# Side-chain replacements in a minibinder against a bacterial DUF1971 protein

A phenylalanine on the target's last strand lies among other aromatic rings, several histidines and a leucine, forming a partly nonpolar site bordered by glutamates and serines. The target is a bacterial DUF1971 domain-containing protein, and its designed partner is an 81-residue minibinder.

Target sequence: MKTLPDEVKPFERTPEFDASSVPVGLLRGHHTSHGVWGAITVLQGRVIYRINSTPAEEVTLTPGVVGIIEPDVPHSVELLDGARFFVQFYKA

Starting binder: SEQDERDKAIIEILKPINRRLDARLSIVRRKRRRLRRRGLAGPDTREGRSLAFRQEELESKTKFVKRLRGELFFRRHYEDQ

This is the structural model for those sequences.
Amino acid sequence: MKTLPDEVKPFERTPEFDASSVPVGLLRGHHTSHGVWGAITVLQGRVIYRINSTPAEEVTLTPGVVGIIEPDVPHSVELLDGARFFVQFYKA
Amino acid sequence: SEQDERDKAIIEILKPINRRLDARLSIVRRKRRRLRRRGLAGPDTREGRSLAFRQEELESKTKFVKRLRGELFFRRHYEDQ
Repeated sequence: MKTLPDEVKPFERTPEFDASSVPVGLLRGHHTSHGVWGAITVLQGRVIYRINSTPAEEVTLTPGVVGIIEPDVPHSVELLDGARFFVQFYKA
Repeated sequence: SEQDERDKAIIEILKPINRRLDARLSIVRRKRRRLRRRGLAGPDTREGRSLAFRQEELESKTKFVKRLRGELFFRRHYEDQ
């Protein structure tokens, strides 16, 4: 899992999601638009963050553990334990 | 794009709606907690039934608006493979 480049700046933030509100596309493995990074912040519970890279990665996100979304890399999330989270998007 | 600008505008309209729904829901939940401490929050009382119905109504509306905002954010920032 990469870290955010120094040159990207935050530009939009999602509402808080839970199992009842999370977009289906986040569950099914899509990627962000070109140049768009994200940071997954978990507020409660656990989010399994799956990165469809080579080799594939799986990271368990909890409060205090941030998941970094790299542009053009397919990924998905799975919500456990009443998870609540949001995504902060960044671009240059 | 024109679609992206419409989506942005809709998101800005939906934000205060979510805030108002959350505030109303917080009030109902507080009233139910107070009633529960007195043993009166169950279905045997008119106030218990009324607050339960109101909470379900607000929760349904809140979920709908949050899902709509999420789908708009997804459309703006994600692409199909």

All structures and binding outcomes here are computed estimates, and none has been measured. The binder meets the target through its second helix and the tail that follows. Each variant is made from, and compared with, the best design so far, called the reference.

## His77 to Ser and Gln81 to Phe

Is the variant with His77 to Ser and Gln81 to Phe predicted to improve on the starting binder?

No, it is a predicted step backward. In the binder's tail, His77 rests against target Phe11 and Phe89 and hydrogen-bonds to Glu12, while Gln81 bonds to the backbone of target Gly29. The variant cannot be placed reliably on the target, so its contacts are unknown and neither replacement can be blamed alone.

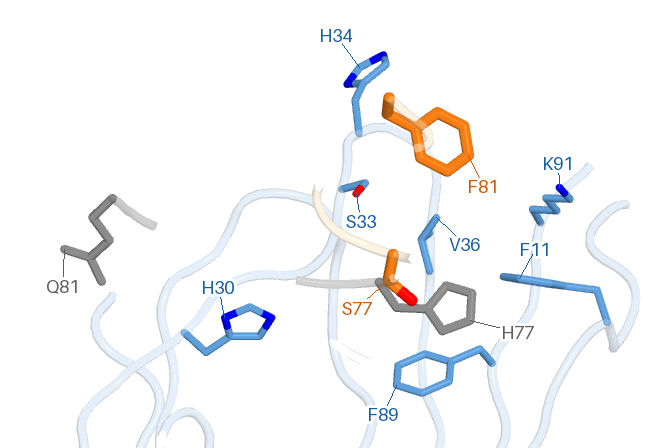
His77 to Ser and Gln81 to Phe, with old side chains gray, new ones orange, and target residues including Phe11, His30 and Phe89 blue. In every panel, a dashed line is a polar contact in that particular model; a bond that most other predictions lack is treated as absent in the text.

## His77 to Leu

Does His77 to Leu count as a gain, a loss or neutral for binding?

A predicted gain, and this variant becomes the reference. Leu77 keeps histidine's contacts with target Phe11 and Phe89 and its backbone hydrogen bond with Ser33, but gives up the bond to target Glu12. A nonpolar side chain against these rings seems to be worth more than that polar link.

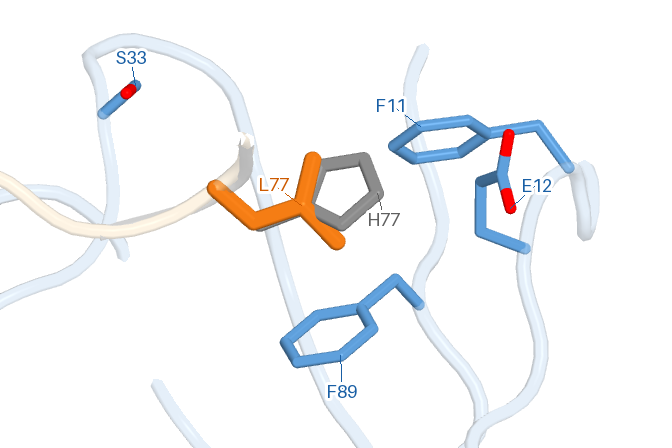
His77 to Leu beside target Phe11, Glu12, Ser33 and Phe89.

## Gln81 to Thr

What happens to binding when the binder carries Gln81 to Thr?

Predicted binding stays about level, and the reference is unchanged. The binder's last residue leaves target Gly29 and Pro74 to lie against His30 and His31, while binder Glu71 gains a hydrogen bond to the backbone of target Val24. The new contacts appear roughly as useful as the old.

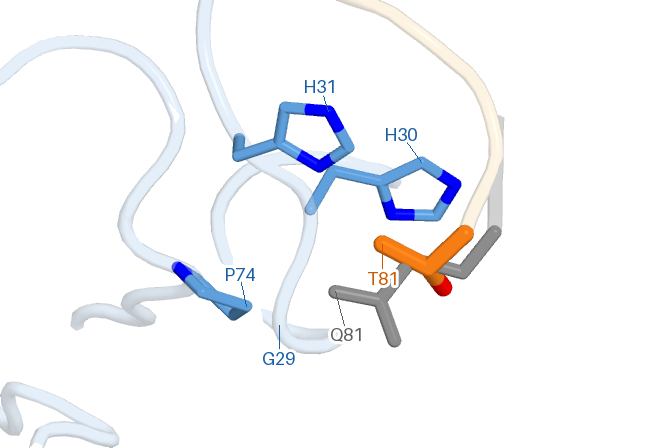
Gln81 to Thr with target Gly29, His30, His31 and Pro74.

## Gln81 to Asn

Does Gln81 to Asn give better affinity than the reference has?

No, predicted affinity is about equal, so Gln81 stays. The shorter amide hydrogen-bonds to target His31 instead of the Gly29 backbone, and binder Glu79 stops leaning on that histidine. Exchanging one hydrogen bond for another at the chain's end apparently matters little.

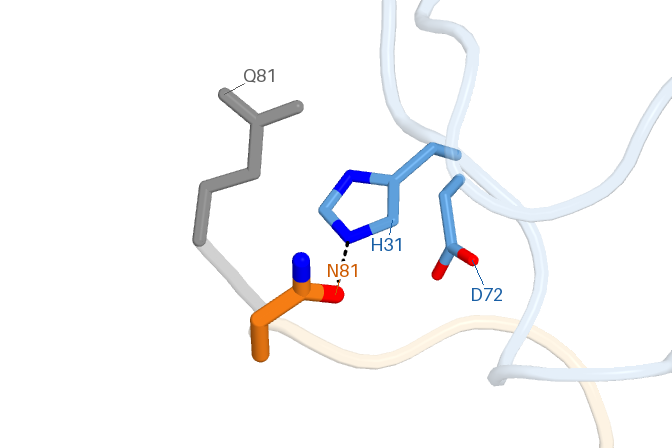
Gln81 to Asn near target His31 and Asp72, with the old binder laid onto the new pose.

## Arg67 to Ser and Arg76 to Asn

If the reference acquires Arg67 to Ser and Arg76 to Asn, which way does binding move?

Downward, by the prediction. On the binder's second helix, Arg67 hydrogen-bonds to the backbone of target Ser20, and Arg76 forms a salt bridge with target Glu12. Short, neutral side chains plausibly lack the reach and charge for these roles, but the variant's placement is uncertain and the two effects cannot be separated.

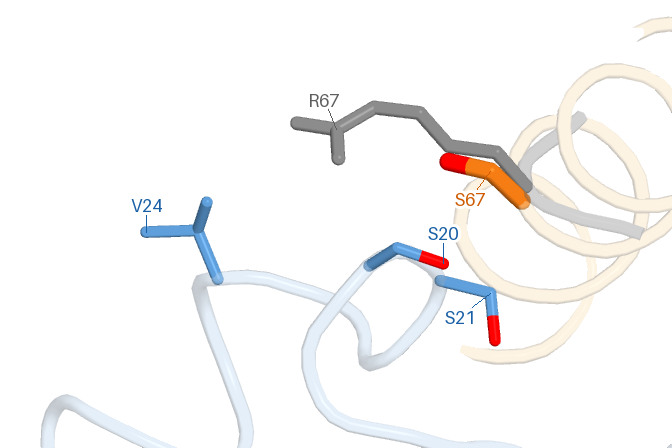
Arg67 to Ser with target Ser20, Ser21 and Val24.

## Leu77 to Val

Is Leu77 to Val expected to be an improvement on the reference?

No, it is expected to be a setback. Leu77 reaches from the tail to target Phe11 and Phe89, whereas the valine variant yields no dependable complex. Valine is also nonpolar, but it is shorter and branches next to the backbone, which suggests that length and shape matter here too.

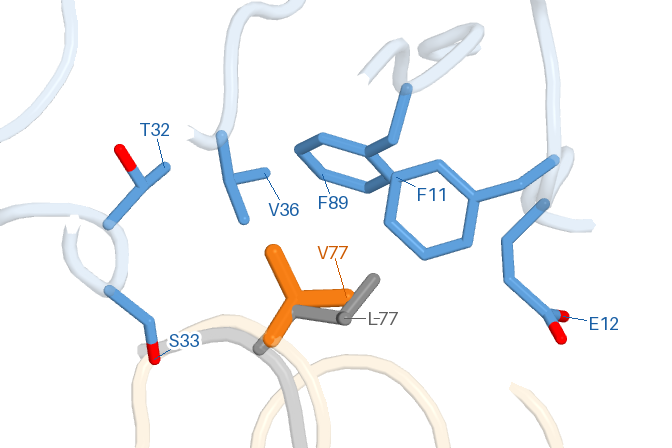
Leu77 to Val among target residues including Phe11, Ser33 and Phe89.

## Phe73 to Leu

Is Phe73 to Leu a gain, a loss or neutral?

A computed gain, and Leu73 joins Leu77 in the reference. On the second helix, Phe73 lies along the target from Glu12 to Pro15, while leucine touches just Glu12 and Thr14. Binder Lys66 now meets target Pro15, and binder Lys15 forms a salt bridge with target Glu12, although the binder's own Glu12 also approaches that like charge. The smaller side chain may let the helices settle more favorably.

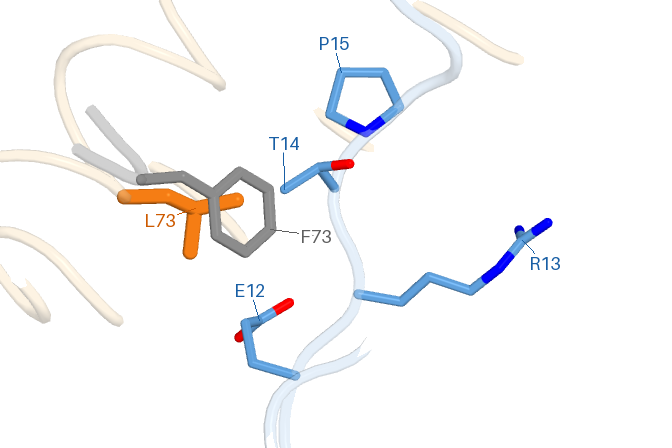
Phe73 to Leu against target Glu12, Arg13, Thr14 and Pro15.

## Lys15 to Asp and Glu79 to Trp

What becomes of binding with Lys15 to Asp and Glu79 to Trp?

Modelled binding deteriorates sharply. In the reference, Lys15 on the first helix pairs with target Glu12, and Glu79 in the tail hydrogen-bonds with target His31 and Ser33. Aspartate could repel the target glutamate and tryptophan could disturb the tail, but without a trustworthy structure both remain guesses.

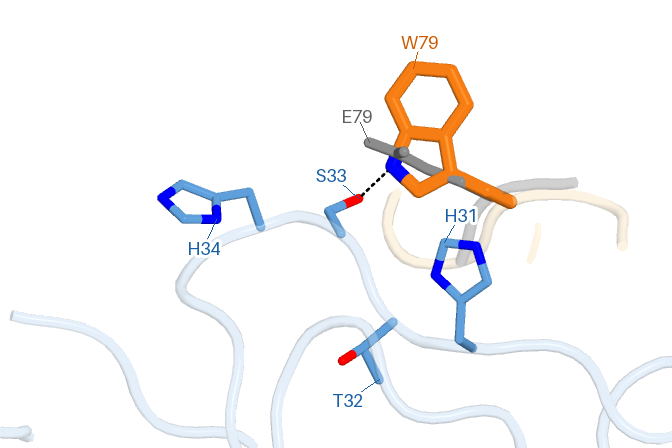
Glu79 to Trp beside target His31, Thr32, Ser33 and His34.

## Gly70 to Asp and Leu73 to Phe

Do Gly70 to Asp and Leu73 to Phe give the binder better affinity?

No, predicted affinity is far poorer, and no reliable arrangement emerges. In the reference, Gly70 only grazes target Phe17 and Pro23, and Leu73 sits against target Glu12 and Thr14. Restoring phenylalanine undoes an earlier gain. Aspartate may add a penalty by bringing charge to a nonpolar patch, though it is not tested alone.

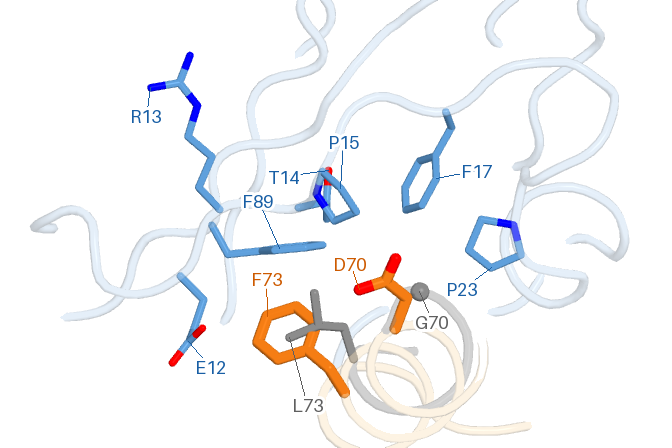
Gly70 to Asp and Leu73 to Phe with target residues including Glu12, Thr14, Phe17 and Pro23.

## Arg69 to Trp and Phe74 to Met

Suppose the reference takes on Arg69 to Trp and Phe74 to Met: where does binding go?

Upward in the prediction, and both second-helix replacements are carried forward. Arg69 touches only target Pro15, whereas Trp69 covers Thr14 and Pro15 and hydrogen-bonds to the Arg13 backbone. Met74 keeps phenylalanine's contact with target Leu26 and trades Gly25 and His30 for Pro23. Binder Lys15 loses its salt bridge. Tryptophan's broad ring and hydrogen-bond donor seem well suited to this stretch, but the gain belongs to the pair.

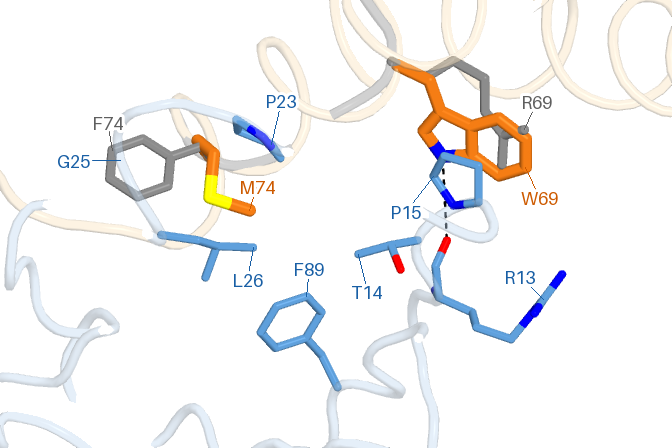
Arg69 to Trp and Phe74 to Met with target residues including Arg13, Pro15, Pro23 and Leu26.

## Gln81 to Gly

Is the Gln81 to Gly variant predicted to surpass the reference?

No, the two are predicted to be roughly equal, and the reference stands. Here Gln81 only brushes target Gly29, His30 and Pro74, and glycine makes similarly faint contact with target His31. Since it can be removed at little cost, this side chain probably contributes little.

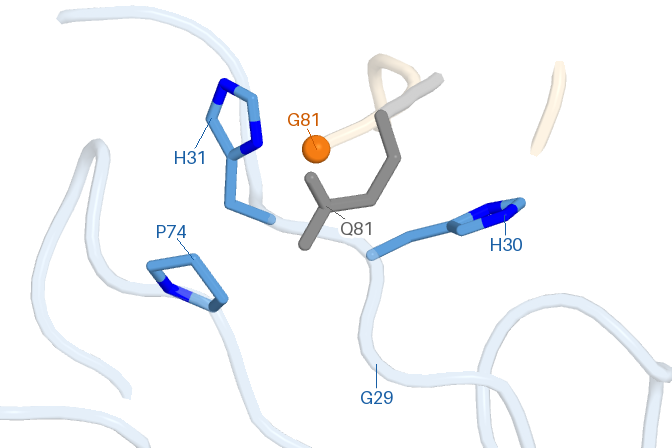
Gln81 to Gly near target Gly29, His30, His31 and Pro74.

## Lys66 to Phe and Trp69 to Val

Do Lys66 to Phe and Trp69 to Val amount to a gain, a loss or no change?

A large predicted loss. On the second helix, Phe66 touches target Pro15 and Glu16 just as lysine does. Val69 keeps target Pro15 but loses Thr14 and the bond to the Arg13 backbone. The return of binder Lys15's salt bridge does not compensate. The contacts point toward position 69, although Phe66 may share responsibility.

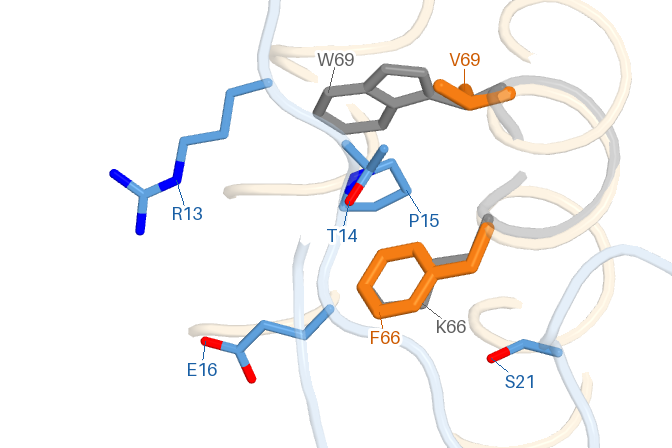
Lys66 to Phe and Trp69 to Val with target Arg13 through Glu16 and Ser21.

## Gly70 to Trp

How does binding respond to Gly70 to Trp?

It is expected to stay level, so Gly70 remains. Where glycine hardly reaches the target, tryptophan extends from the helix onto target Thr14, Phe17, Pro23 and Leu26. Binder Arg29 also gains links to target Asp18 and Ser20. However, binder Asp22 nears the like-charged target Glu16, and binder Lys63 and Met74 lose contact with target Ser20 and Pro23, respectively. These changes may cancel out.

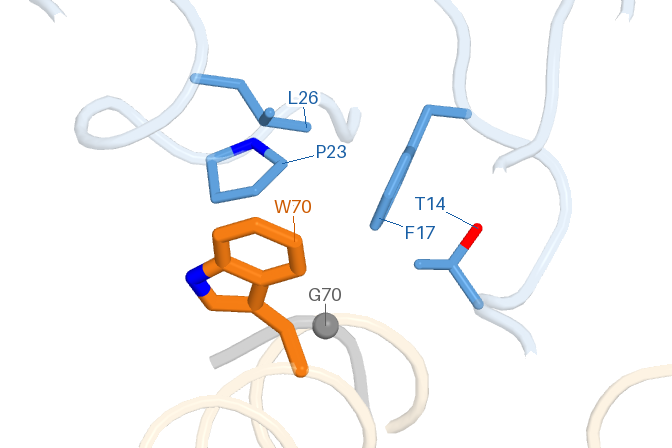
Gly70 to Trp against target Thr14, Phe17, Pro23 and Leu26.

## Glu57 to Ile and Lys63 to Ala

Is affinity better with Glu57 to Ile and Lys63 to Ala?

No, computed affinity is about the same, and neither is kept. Binder position 57 has no lasting target contact in either form, and Ala63 touches target Ser20 as lysine does, suggesting that the charge is dispensable. Binder Leu73 and Met74 gain contact with target Phe89 without evident benefit.

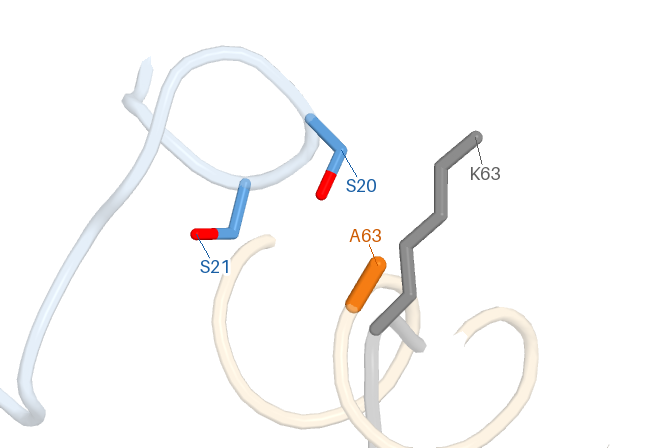
Lys63 to Ala beside target Ser20 and Ser21.

## Trp69 to Asp and Glu71 to Tyr

If Trp69 to Asp and Glu71 to Tyr enter the reference, in which direction does binding shift?

Steeply downward, according to the prediction. Asp69 retains target Pro15 but loses Thr14, and its carboxylate cannot donate tryptophan's hydrogen bond to the Arg13 backbone. Binder Glu71 merely skims target Pro23, and Tyr71 finds no consistent partner. Position 69 is therefore the likelier cause, though it is not isolated.

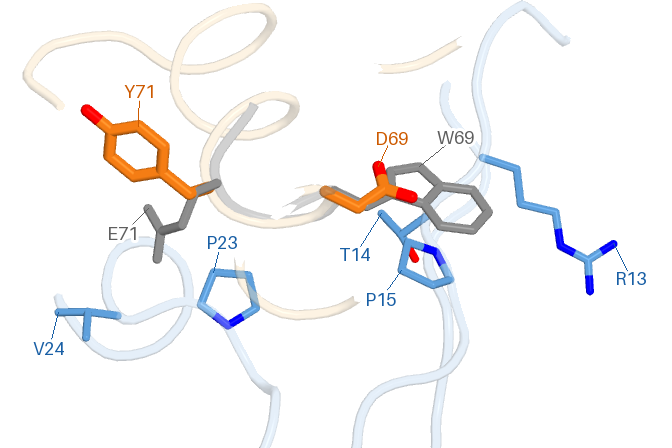
Trp69 to Asp and Glu71 to Tyr with target Arg13, Thr14, Pro15, Pro23 and Val24.

## Lys8 to Tyr and Trp69 to Lys

Is the variant with Lys8 to Tyr and Trp69 to Lys predicted to be an improvement?

No, it is predicted to be a long step backward. Position 8, on the binder's first helix, makes no steady target contact before or after. Lys69 touches target Pro15 but not Thr14 or Arg13, and binder Glu79 loses its hydrogen bond to target Ser33. A long, flexible side chain appears to be a poor substitute for the ring.

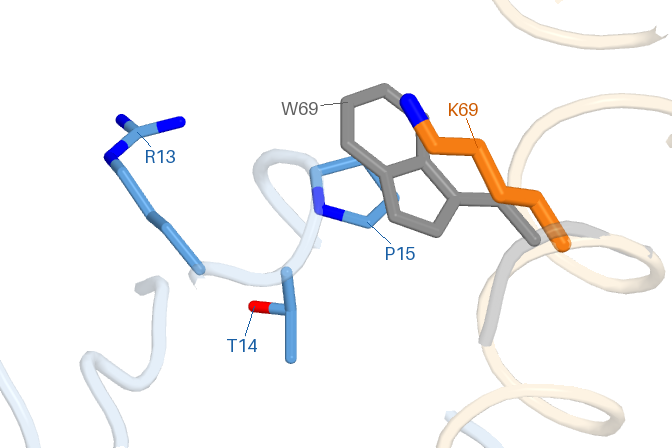
Trp69 to Lys against target Arg13, Thr14 and Pro15.

## What does this target want from a binder?

The best design overall carries Arg69 to Trp, Phe73 to Leu, Phe74 to Met and His77 to Leu, and is predicted to bind far better than the start.

Final binder: SEQDERDKAIIEILKPINRRLDARLSIVRRKRRRLRRRGLAGPDTREGRSLAFRQEELESKTKFVKRLWGELLMRRLYEDQ

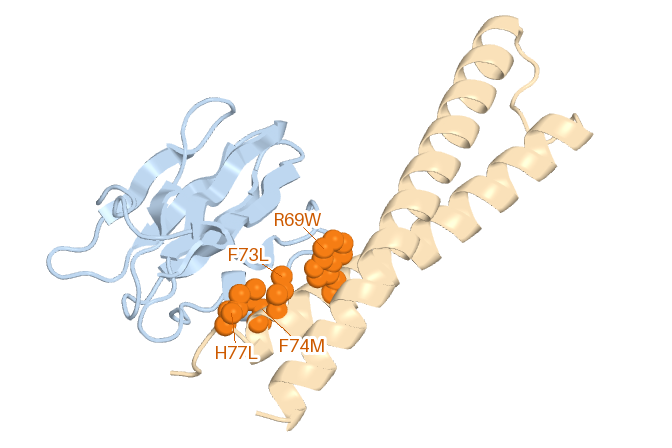
The whole final complex, with the target pale blue, the binder pale orange and side chains that differ from the start as orange spheres.

Along the binder's second helix, the predictions favor tryptophan at 69, covering target Thr14 and Pro15 and bonding to the Arg13 backbone. Every variant that removes it fares far worse, although each carries a second replacement. Leucine is preferred to phenylalanine at 73. Methionine at 74 fits against target Pro23 and Leu26, but its separate value is unknown. Arg67 and Arg76, which reach target Ser20 and Glu12, appear worth keeping, though they are tested only together.

In the tail, the predictions favor leucine at 77 against target Phe11 and Phe89. Binder Tyr78, never varied, nestles among target Leu26, His30, His75 and Phe89, while binder Glu79 hydrogen-bonds with target His31 and Ser33. Binder positions 57, 63 and 81 tolerate the replacements tried, and 70 accepts glycine or tryptophan.

The predictions discourage valine at 77 and, on the less certain evidence of paired replacements, serine at 77, aspartate at 15 or 70, tryptophan at 79, and valine, aspartate or lysine at 69.